# Refining a minibinder against a restriction-modification specificity protein

A helical surface that mixes leucine, isoleucine and alanine with serine, arginine and lysine poses a chemical problem. A binder has to cover the nonpolar side chains, while any polar group that it cuts off from water needs a new partner. Such a site was the subject here, on a type I restriction modification DNA specificity domain-containing protein from Hyphomicrobiales.

The target sequence, possibly one domain of the protein: MGKMLDKQKNTGLPRKYLRNPNIRWFDVDLSDLQEILVEEKDIHKYELRDGDILICEGGEAGRAAIWKGDSRGIIFQKACHRVRVGPNLDARFFVHRLMFDYFNGGLEDYYTGATIKHFTGQDLARYEIPLPPLDEQKRIAAILDKADQLRQKRRQAIALLDSLTQSIFLEMFGDLVQKGKRSSSSLTVADVGRVQLGRQRAPKYQTGKFTRPYVRVANVYEDRIDLSDVLSMDFDDRDFRDYRLQSGDILLNEGQSTELVGRPAMWRNEIPDCCFQNTLVRFQSDTTKLLPEFALAVFLHYFRTGEFSKISSKTSSVAHLGASRFGRMPFPLPPVSEQTDFVKRAKRVREAKAASTLGDAGSLFSSLQHRAFSGQL

The starting minibinder, 64 residues long: MTLKELLEEGRKINPPFADMIDILEQVKDYLRFESRDELRKLFKLVVGEDDDEIIDAYVDAVKS

Folding the sequences together gives this model.
């Protein structure tokens, strides 16, 4: 196992270095490297070689990649482990096994720390895996590599289809959007719907008698609601009436990083009687003028072009959308017939995308992982 | 060749992505709104072909 220089020094020559965010599964992201001063005498300790395995200690603890090619003068931080495999261990097999254990709870018994989990050098040193003959390791790795390539290519193709709805929107309404930005007489978001900040959690009044599921910033992604970790708290009869989500409601991140503030998704009644927290702003269309699906397209456009980031109020760590600031934004409102035409086209794209996820190569990859590491390949 | 005919050939060339070809058939009238660069990326992935002349036949059929 490798070690990294533990401290920031003001001596030596600047060198680019890898941090945990640079280490992705089977990929080293070189797009955002930082620099540290390193003495010439110490560089050899931290140089990378082709085939070196890099493993995150923290953040996504256990996430790993394989370094390809010469070092390019790049070193690694102490929060990353470097592993050089011996002749009886294939590096790709090891990373595939580590990925399998990471996603299936197999690292839990190795982590250090109760609240923030770490995969330390000592934890890594005691990490045990079954070790088939090297030829079998390479066969398994090759199979998993091919399945992962299929999965990645399908994800890329699906992501390119995501841009199609945006391209339709811009073709139909790009001029209208630009005209609205230039006019002080434009309709605003508050003119075409109701803007409401979510319920503040007040622990003093949480009795357990009016428990309702609720969503918060952690559940709202770009055009997607993540239900894997939905919390509950009390919403009495008044709060339930005021904060109950309805199909067609659009939820926007109220507090987030600068890059993610305002990130919107539509609620489609995924959970009955679900409410929302004040880390979200809700928009409800005035359906006499505005189709909810069209409103979502406008807000996705504002998110993707940085308009929400521009209007946000920022602290040192959090950007806030602000219900009032959001409500004052211009809103391009074409005739309902044009909105309807767009919604039909967007629906076609969405339905086509949903069909492709039913044959998800991710399910194939997961199945092959389980077979590989249970000895059934 | 028409886009329809090209998509049928693509389905035969890259069977694991035949369902993606079916999606492109369903939305083919909207593909013209994508840039040529985006269409090249999309067809290279879905058809499984890296030859620019072959892929440009698909892109040209969309833009025609």
């Amino acid at each position: 196992m490798g070690k990294m220089l533990d401290k920031q020094k003001n001596t030596g020559l600047p060198r680019k270095y890898l941090r945990n965010p640079n280490i992705r599964w089977f990929d080293v992201d070189l797009s955002d490297l930082q620099e540290i001063l390193v003495e010439e005498k110490d560089i050899h300790k931290y140089e990378l070689r082709d085939g070196d395995i890099l493993i995150c200690e923290g953040g996504e603890a256990g996430r790993a990649a394989i370094w390809k090619g010469d070092s390019r003068g790049i070193i690694f931080q102490k929060a990353c482990h470097r592993v050089r495999v011996g002749p009886n261990l294939d590096a790709r097999f090891f990373v595939h096994r580590l990925m399998f254990d990471y996603f299936n709870g197999g690292l839990e018994d190795y982590y250090t720390g109760a609240t923030i989990k770490h995969f330390t050098g000592q934890d890594l040193a005691r990490y045990e895996i079954p070790l088939p003959p090297l030829d079998e390791q390479k066969r398994i790795a090759a199979i998993l590599d091919k399945a992962d390539q299929l999965r990645q290519k399908r994800r890329q193709a699906i992501a390119l289809l995501d841009s199609l709805t945006q391209s339709i929107f811009l073709e139909m309404f790009g001029d209208l959007v630009q005209k609205g930005k230039r006019s002080s007489s434009s309709l605003t978001v508050a003119d075409v719907g109701r803007v409401q900040l979510g319920r503040q959690r007040a622990p003093k009044y949480q009795t357990g008698k009016f428990t309702r599921p609720y969503v918060r910033v952690a559940n709202v992604y770009e055009d997607r609601i993540d239900l894997s970790d939905v919390l509950s708290m009390d919403f009495d009869d008044r709060d339930f009436r005021d904060y109950r989500l309805q199909s067609g409601d659009i939820l926007l991140n109220e507090g987030q990083s600068t890059e993610l503030v305002g990130r919107p998704a539509m609620w489609r009644n995924e959970i009955p009687d679900c409410c929302f927290q004040n880390t979200l702003v809700r928009f409800q269309s005035d359906t006499t003028k505005l189709l909810p699906e069209f409103a979502l397209a406008v807000f996705l456009h504002y998110f993707r072009t940085g308009e929400f980031s521009k209007i946000s109020s920022k602290t040192s760590s959090v950007a806030h959308l602000g219900a009032s600031r959001f409500g004052r934004m211009p809103f391009p409102l074409p005739p309902v017939s044009e909105q309807t035409d767009f919604v039909k086209r967007a629906k076609r794209v969405r339905e086509a995308k949903a069909a492709s996820t039913l044959g998800d190569a991710g399910s194939l990859f997961s199945s092959l992982q389980h077979r590989a590491f249970s000895g059934q390949l | 060749m028409t886009l329809k005919e090209l998509l049928e050939e693509g389905r035969k060339i890259n069977p694991p992505f035949a369902d993606m070809i079916d999606i492109l058939e369903q939305v083919k009238d909207y593909l013209r709104f994508e840039s040529r660069d985006e269409l090249r990326k999309l067809f290279k992935l879905v058809v499984g072909e890296d030859d620019d002349e072959i892929i440009d036949a698909y892109v040209d059929a969309v833009k025609s």

None of these binders was made or assayed, so all structures and binding effects are computed predictions.

In the starting model, the binder met the target through its second and third helices and nearby loops. Each step made one or two swaps in the template, meaning the best design up to that point, and was judged against it.

Step 1. Lysine in place of Phe33, in the binder's second helix, came out far behind in the prediction. The phenylalanine had rested against the target's Ser167, Ile168 and Glu171, whereas the lysine variant could not be placed on the target with confidence. Although lysine might seem a natural partner for Glu171, the likely reading is that a flexible, charged side chain was a poor substitute for a ring covering Ile168. The starting design remained the template.

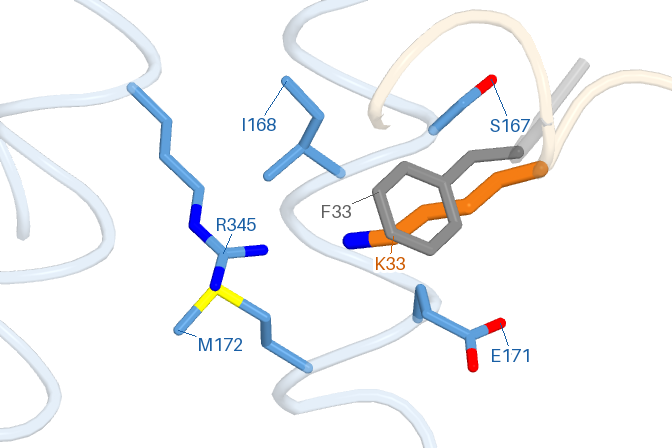
Lysine in place of Phe33, overlaid on the template's pose near the target's Ser167, Ile168 and Glu171, with the old side chain gray, the new one orange and target residues blue. Here and below, any dashes link polar atoms that lie close in one sampled model; the discussion ignores those that don't recur across predictions.

Step 2. Serine in place of Leu24 in the second helix, with tyrosine in place of Glu38 in the third, gave a large predicted loss and was dropped. Leu24 had only grazed the target's Leu161, and Glu38 its Leu160, yet no reliable complex emerged for the variant. Such light contacts do not explain the result. Serine may have weakened the binder's own helix or core, but the swaps were not tried separately.

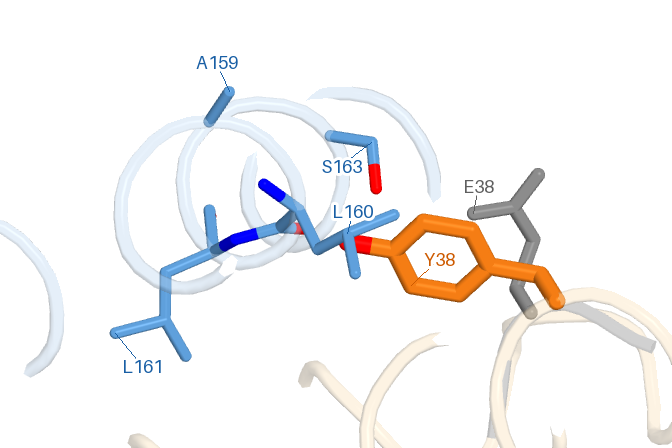
Tyrosine in place of Glu38, overlaid on the template's pose beside the target's Leu160, Leu161 and Ser163.

Step 3. Phenylalanine in place of Glu34, in the loop between those helices, was far superior by the score. The glutamate had hydrogen-bonded to the target's Ser163, Ser167 and the backbone of Leu164, while also leaning on that leucine. Phenylalanine kept only the packing against Leu164, and elsewhere the binder's Ile23 gained contact with the target's Leu161. Hydrogen bonds do not always repay the cost of stripping water from a carboxylate, so a nonpolar ring probably suited this spot better. Phe34 entered the template.

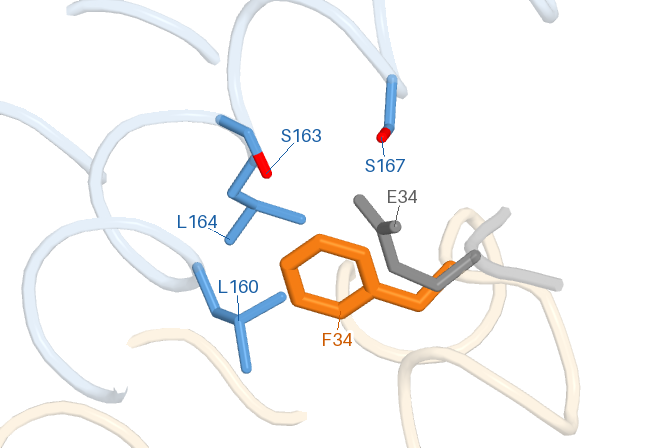
Phenylalanine in place of Glu34, with the target's Ser163, Leu164 and Ser167.

Step 4. Tryptophan in place of Phe17 and tyrosine in place of Phe34, both in loops, were together predicted to be strongly deleterious. Trp17 retained the old contacts with the target's Leu150, Lys153 and Arg154 and added Ala157. Tyr34 stayed on the target's Leu164, reached Leu160 and hydrogen-bonded to its backbone, while the binder's Asp19 gained a hydrogen bond to the target's Thr357. However, the binder's Met20 lost contact with the target's Arg154 and Ile158, as did the binder's Leu42 with Leu161. One or both larger rings may have disturbed the surrounding fit, and neither was kept.

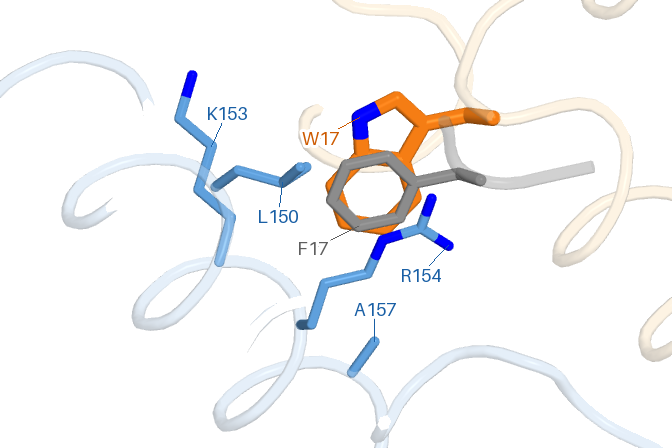
Tryptophan in place of Phe17, with the target's Leu150, Lys153, Arg154 and Ala157.

Step 5. Tyrosine in place of Met20 in the second helix, plus methionine in place of Leu45 in the third, was expected to hurt badly. Met20 had lain among the target's Arg154, Ala157, Ile158 and Leu358, and Leu45 against its Lys153, Gln156 and Ala157. The variant had no dependable binding geometry. A rigid ring may not have fitted where methionine could bend, although the swap at position 45 could also have been responsible. The template stood.

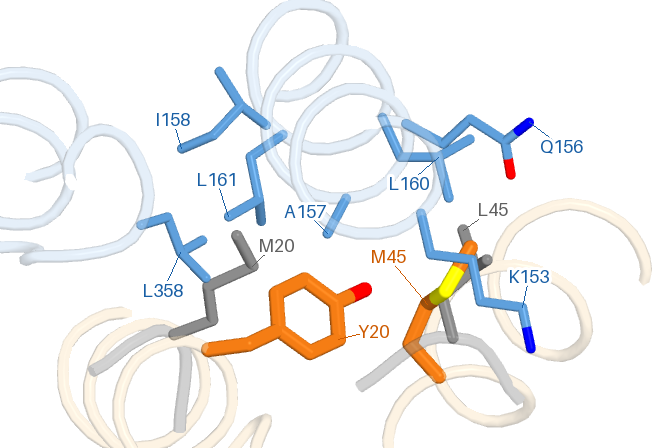
Tyrosine in place of Met20 and methionine in place of Leu45, with the target's Lys153, Gln156, Ala157, Ile158 and Leu358.

Step 6. With proline in place of Asp19 in the second helix and aspartate in place of Leu42 in the third, the design was far inferior by the score. Asp19 had formed a salt bridge with the target's Arg154, and Leu42 had covered its Leu160 and Leu161. How the variant would sit was left uncertain. Proline cannot make that bridge, and aspartate would bring a charge against leucines, so either swap could have done harm. Both were discarded.

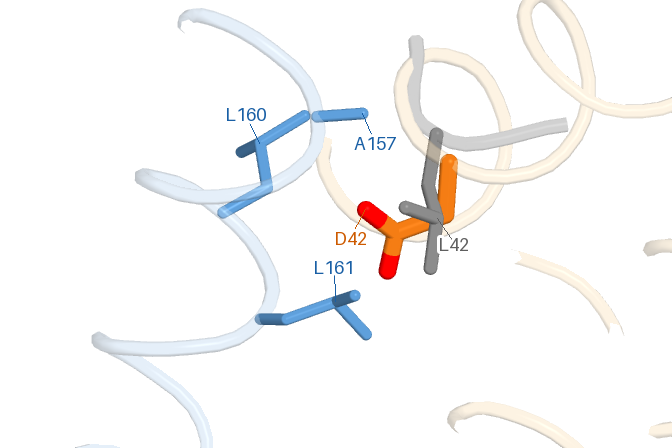
Aspartate in place of Leu42, overlaid on the template's pose near the target's Ala157, Leu160 and Leu161.

Step 7. Isoleucine in place of Leu45, in the third helix, was predicted to be neutral. Both side chains lay against the target's Lys153, Gln156 and Ala157. These isomers share their size and nonpolar character, and the position appeared indifferent to where the chain branched. The template kept leucine.

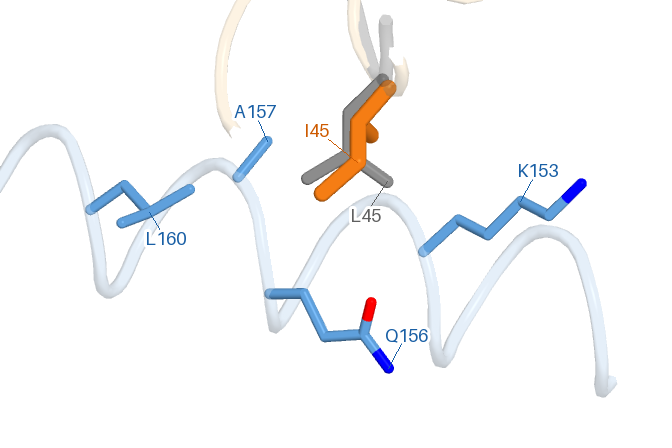
Isoleucine in place of Leu45, with the target's Lys153, Gln156 and Ala157.

Step 8. Threonine in place of Asp19 and arginine in place of Phe33, at opposite ends of the second helix, brought a large predicted loss and were not retained. The swaps removed the acid that had paired with the target's Arg154 and the ring that had covered its Ser167, Ile168 and Glu171. No trustworthy model of the complex resulted. As in step 1, a positive side chain seemed a poor replacement for Phe33, though here threonine may have contributed.

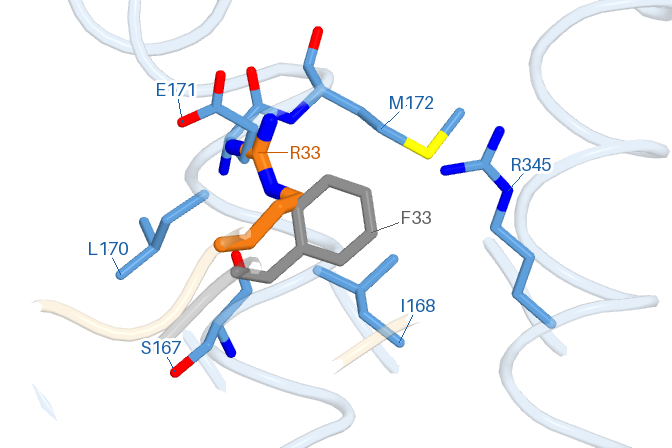
Arginine in place of Phe33, overlaid on the template's pose beside the target's Ser167, Ile168 and Glu171.

Step 9. Glutamate in place of Asp19 and glutamine in place of Tyr30, both in the second helix, came out ahead in the prediction. Position 19 gave up its salt bridge to the target's Arg154 and instead met Ser356 and Thr357, hydrogen-bonding to the threonine's side chain and backbone. Gln30 preserved the tyrosine's contacts with the target's Ile168, Arg345 and Val349, but lost those with Leu164 and Arg348, including a hydrogen bond to the latter. Contact with the target's Ser167 passed from the binder's Phe33 to Phe34, and the binder's Met20 left Arg154. Glutamate's longer reach or glutamine's smaller bulk may have eased the fit, but their effects could not be separated. Both were carried forward.

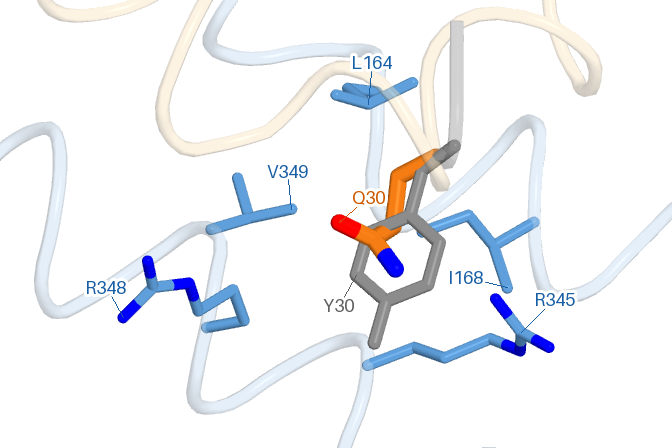
Glutamine in place of Tyr30, with the target's Ile168, Arg345, Arg348 and Val349.

Step 10. Tryptophan in place of Asp29, in the second helix, was predicted to be highly deleterious. Old and new side chains alike only brushed the target's Arg345, and the binder's Arg32 ceased to crowd that same arginine, which would ordinarily be favorable. The contacts therefore offered no explanation. Asp29 stayed in the template.

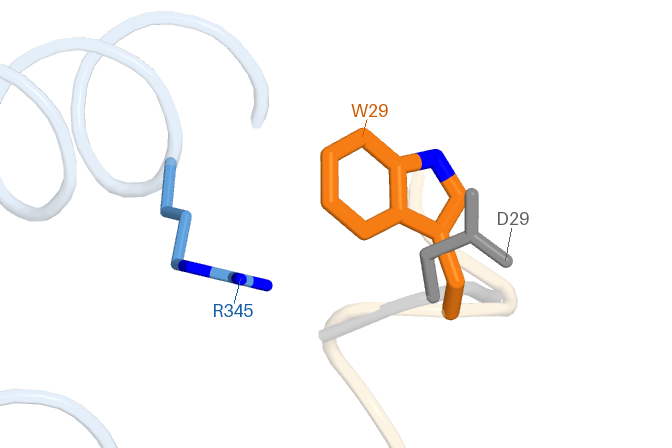
Tryptophan in place of Asp29, with the target's Arg345.

Step 11. Tyrosine in place of Gln26 in the second helix, combined with histidine in place of Phe34 in the following loop, fell far behind in the prediction. Gln26 had touched the target's Ala352 and made a backbone hydrogen bond to its Arg348, while Phe34 had covered its Leu164 and Ser167. The variant found no convincing position on the target. Histidine's more polar ring may have matched Leu164 poorly, or tyrosine may have been too bulky beside Ala352. The template was unchanged.

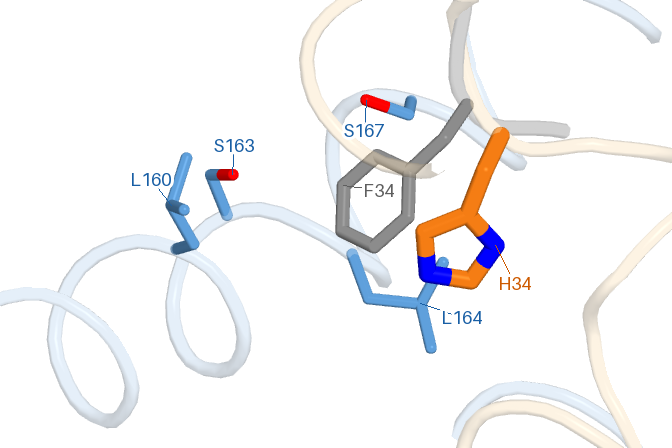
Histidine in place of Phe34, overlaid on the template's pose near the target's Ser163, Leu164 and Ser167.

Step 12. Glutamate in place of Met20, in the second helix, was inferior by the score. Methionine had nestled against the target's Ala157 and Leu358. Glutamate traded these for packing and a salt bridge with the target's Arg154, and the binder's neighboring Glu19 lost contact with the target's Ser356. The new ion pair apparently did not compensate for the lost nonpolar contact, and Met20 was retained.

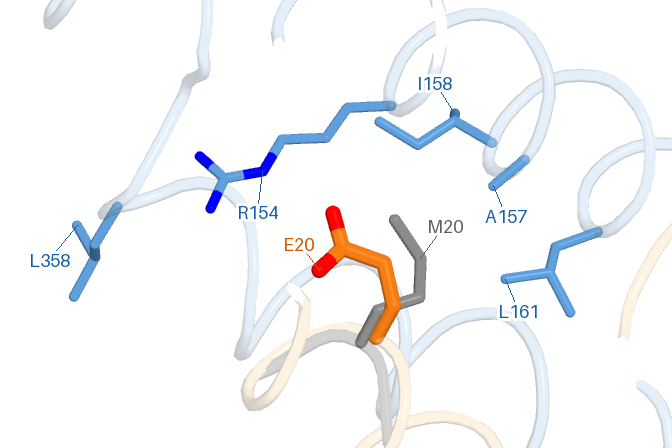
Glutamate in place of Met20, with the target's Arg154, Ala157 and Leu358.

Step 13. Glutamate in place of Arg32, in the second helix, came out about level in the prediction. Arginine had held its positive charge close to the target's Arg345, whereas glutamate made no lasting contact with the target. Water may already have screened the repulsion, leaving little to gain by removing it. The swap was not adopted.

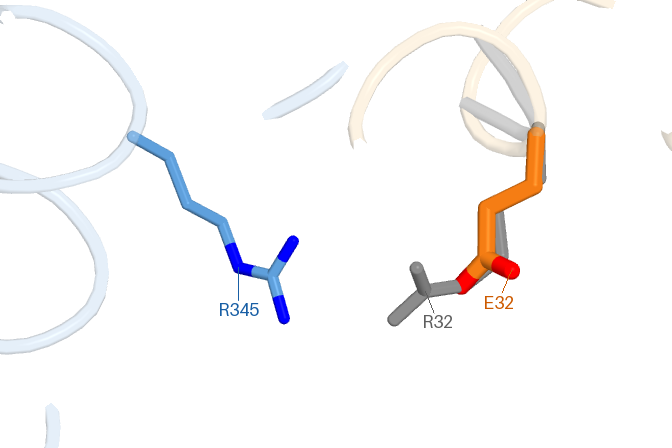
Glutamate in place of Arg32, with the target's Arg345.

Step 14. Glutamate in place of Gln30 in the second helix, with lysine in place of Glu38 in the third, produced a predicted gain. Glu30 still lay against the target's Ile168, Arg345 and Val349, but also reached Arg348 and formed salt bridges with both arginines. Where Glu38 had merely skimmed the target's Ser167, Lys38 hydrogen-bonded to its Ser163, and the binder's Leu24 settled onto the target's Leu161. Unlike in step 12, charge pairing came without sacrificing the residue's packing, which may explain the benefit, though neither swap could be credited alone. Both joined the template.

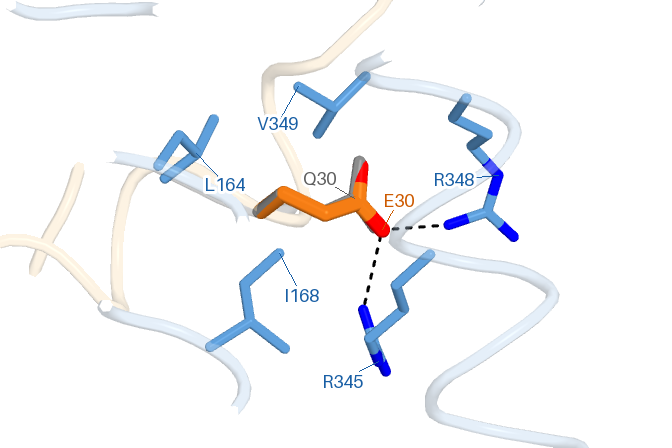
Glutamate in place of Gln30, with the target's Ile168, Arg345, Arg348 and Val349.

The design from step 14 was the best overall and came out far ahead of the start in the prediction. It differed by carrying Glu19, Glu30, Phe34 and Lys38.

Its sequence: MTLKELLEEGRKINPPFAEMIDILEQVKDELRFFSRDKLRKLFKLVVGEDDDEIIDAYVDAVKS

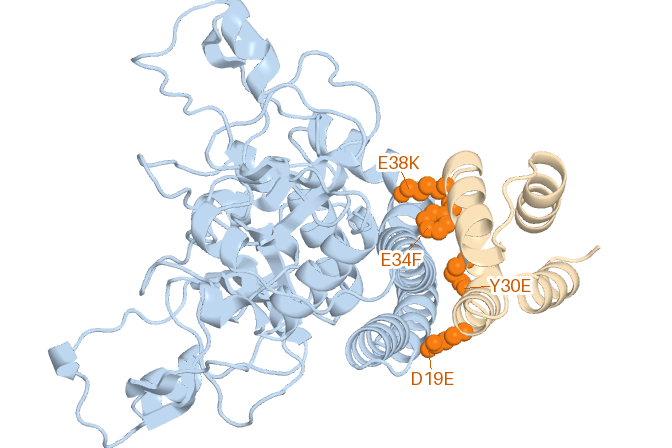
The whole final complex, with the target pale blue, the binder pale orange and side chains that differ from the start as orange spheres.

Against this target, the predictions favored a largely nonpolar binding face. The clearest evidence supported the binder's Phe33 over the target's Ile168, Phe34 over Leu164 and Met20 beside Ala157. In the final model, the binder's Phe17, Ile23, Leu24, Val27, Leu42 and Leu45 extended that face, and position 45 had also accepted isoleucine.

The favored polar choices came from paired swaps. These were glutamate at binder position 30, facing the target's Arg345 and Arg348, and lysine at 38, within reach of its Ser163. The binder's Glu19 had a less certain role, since it was not among the final contacts.

The predictions argued against charged side chains at binder positions 20, 33 and 34, and against tryptophan at 29. More tentatively, they disfavored larger rings at 17 and 20, more polar rings at 34 and an acid at 42. Salt bridges and hydrogen bonds tended to be favored where the nonpolar packing survived alongside them.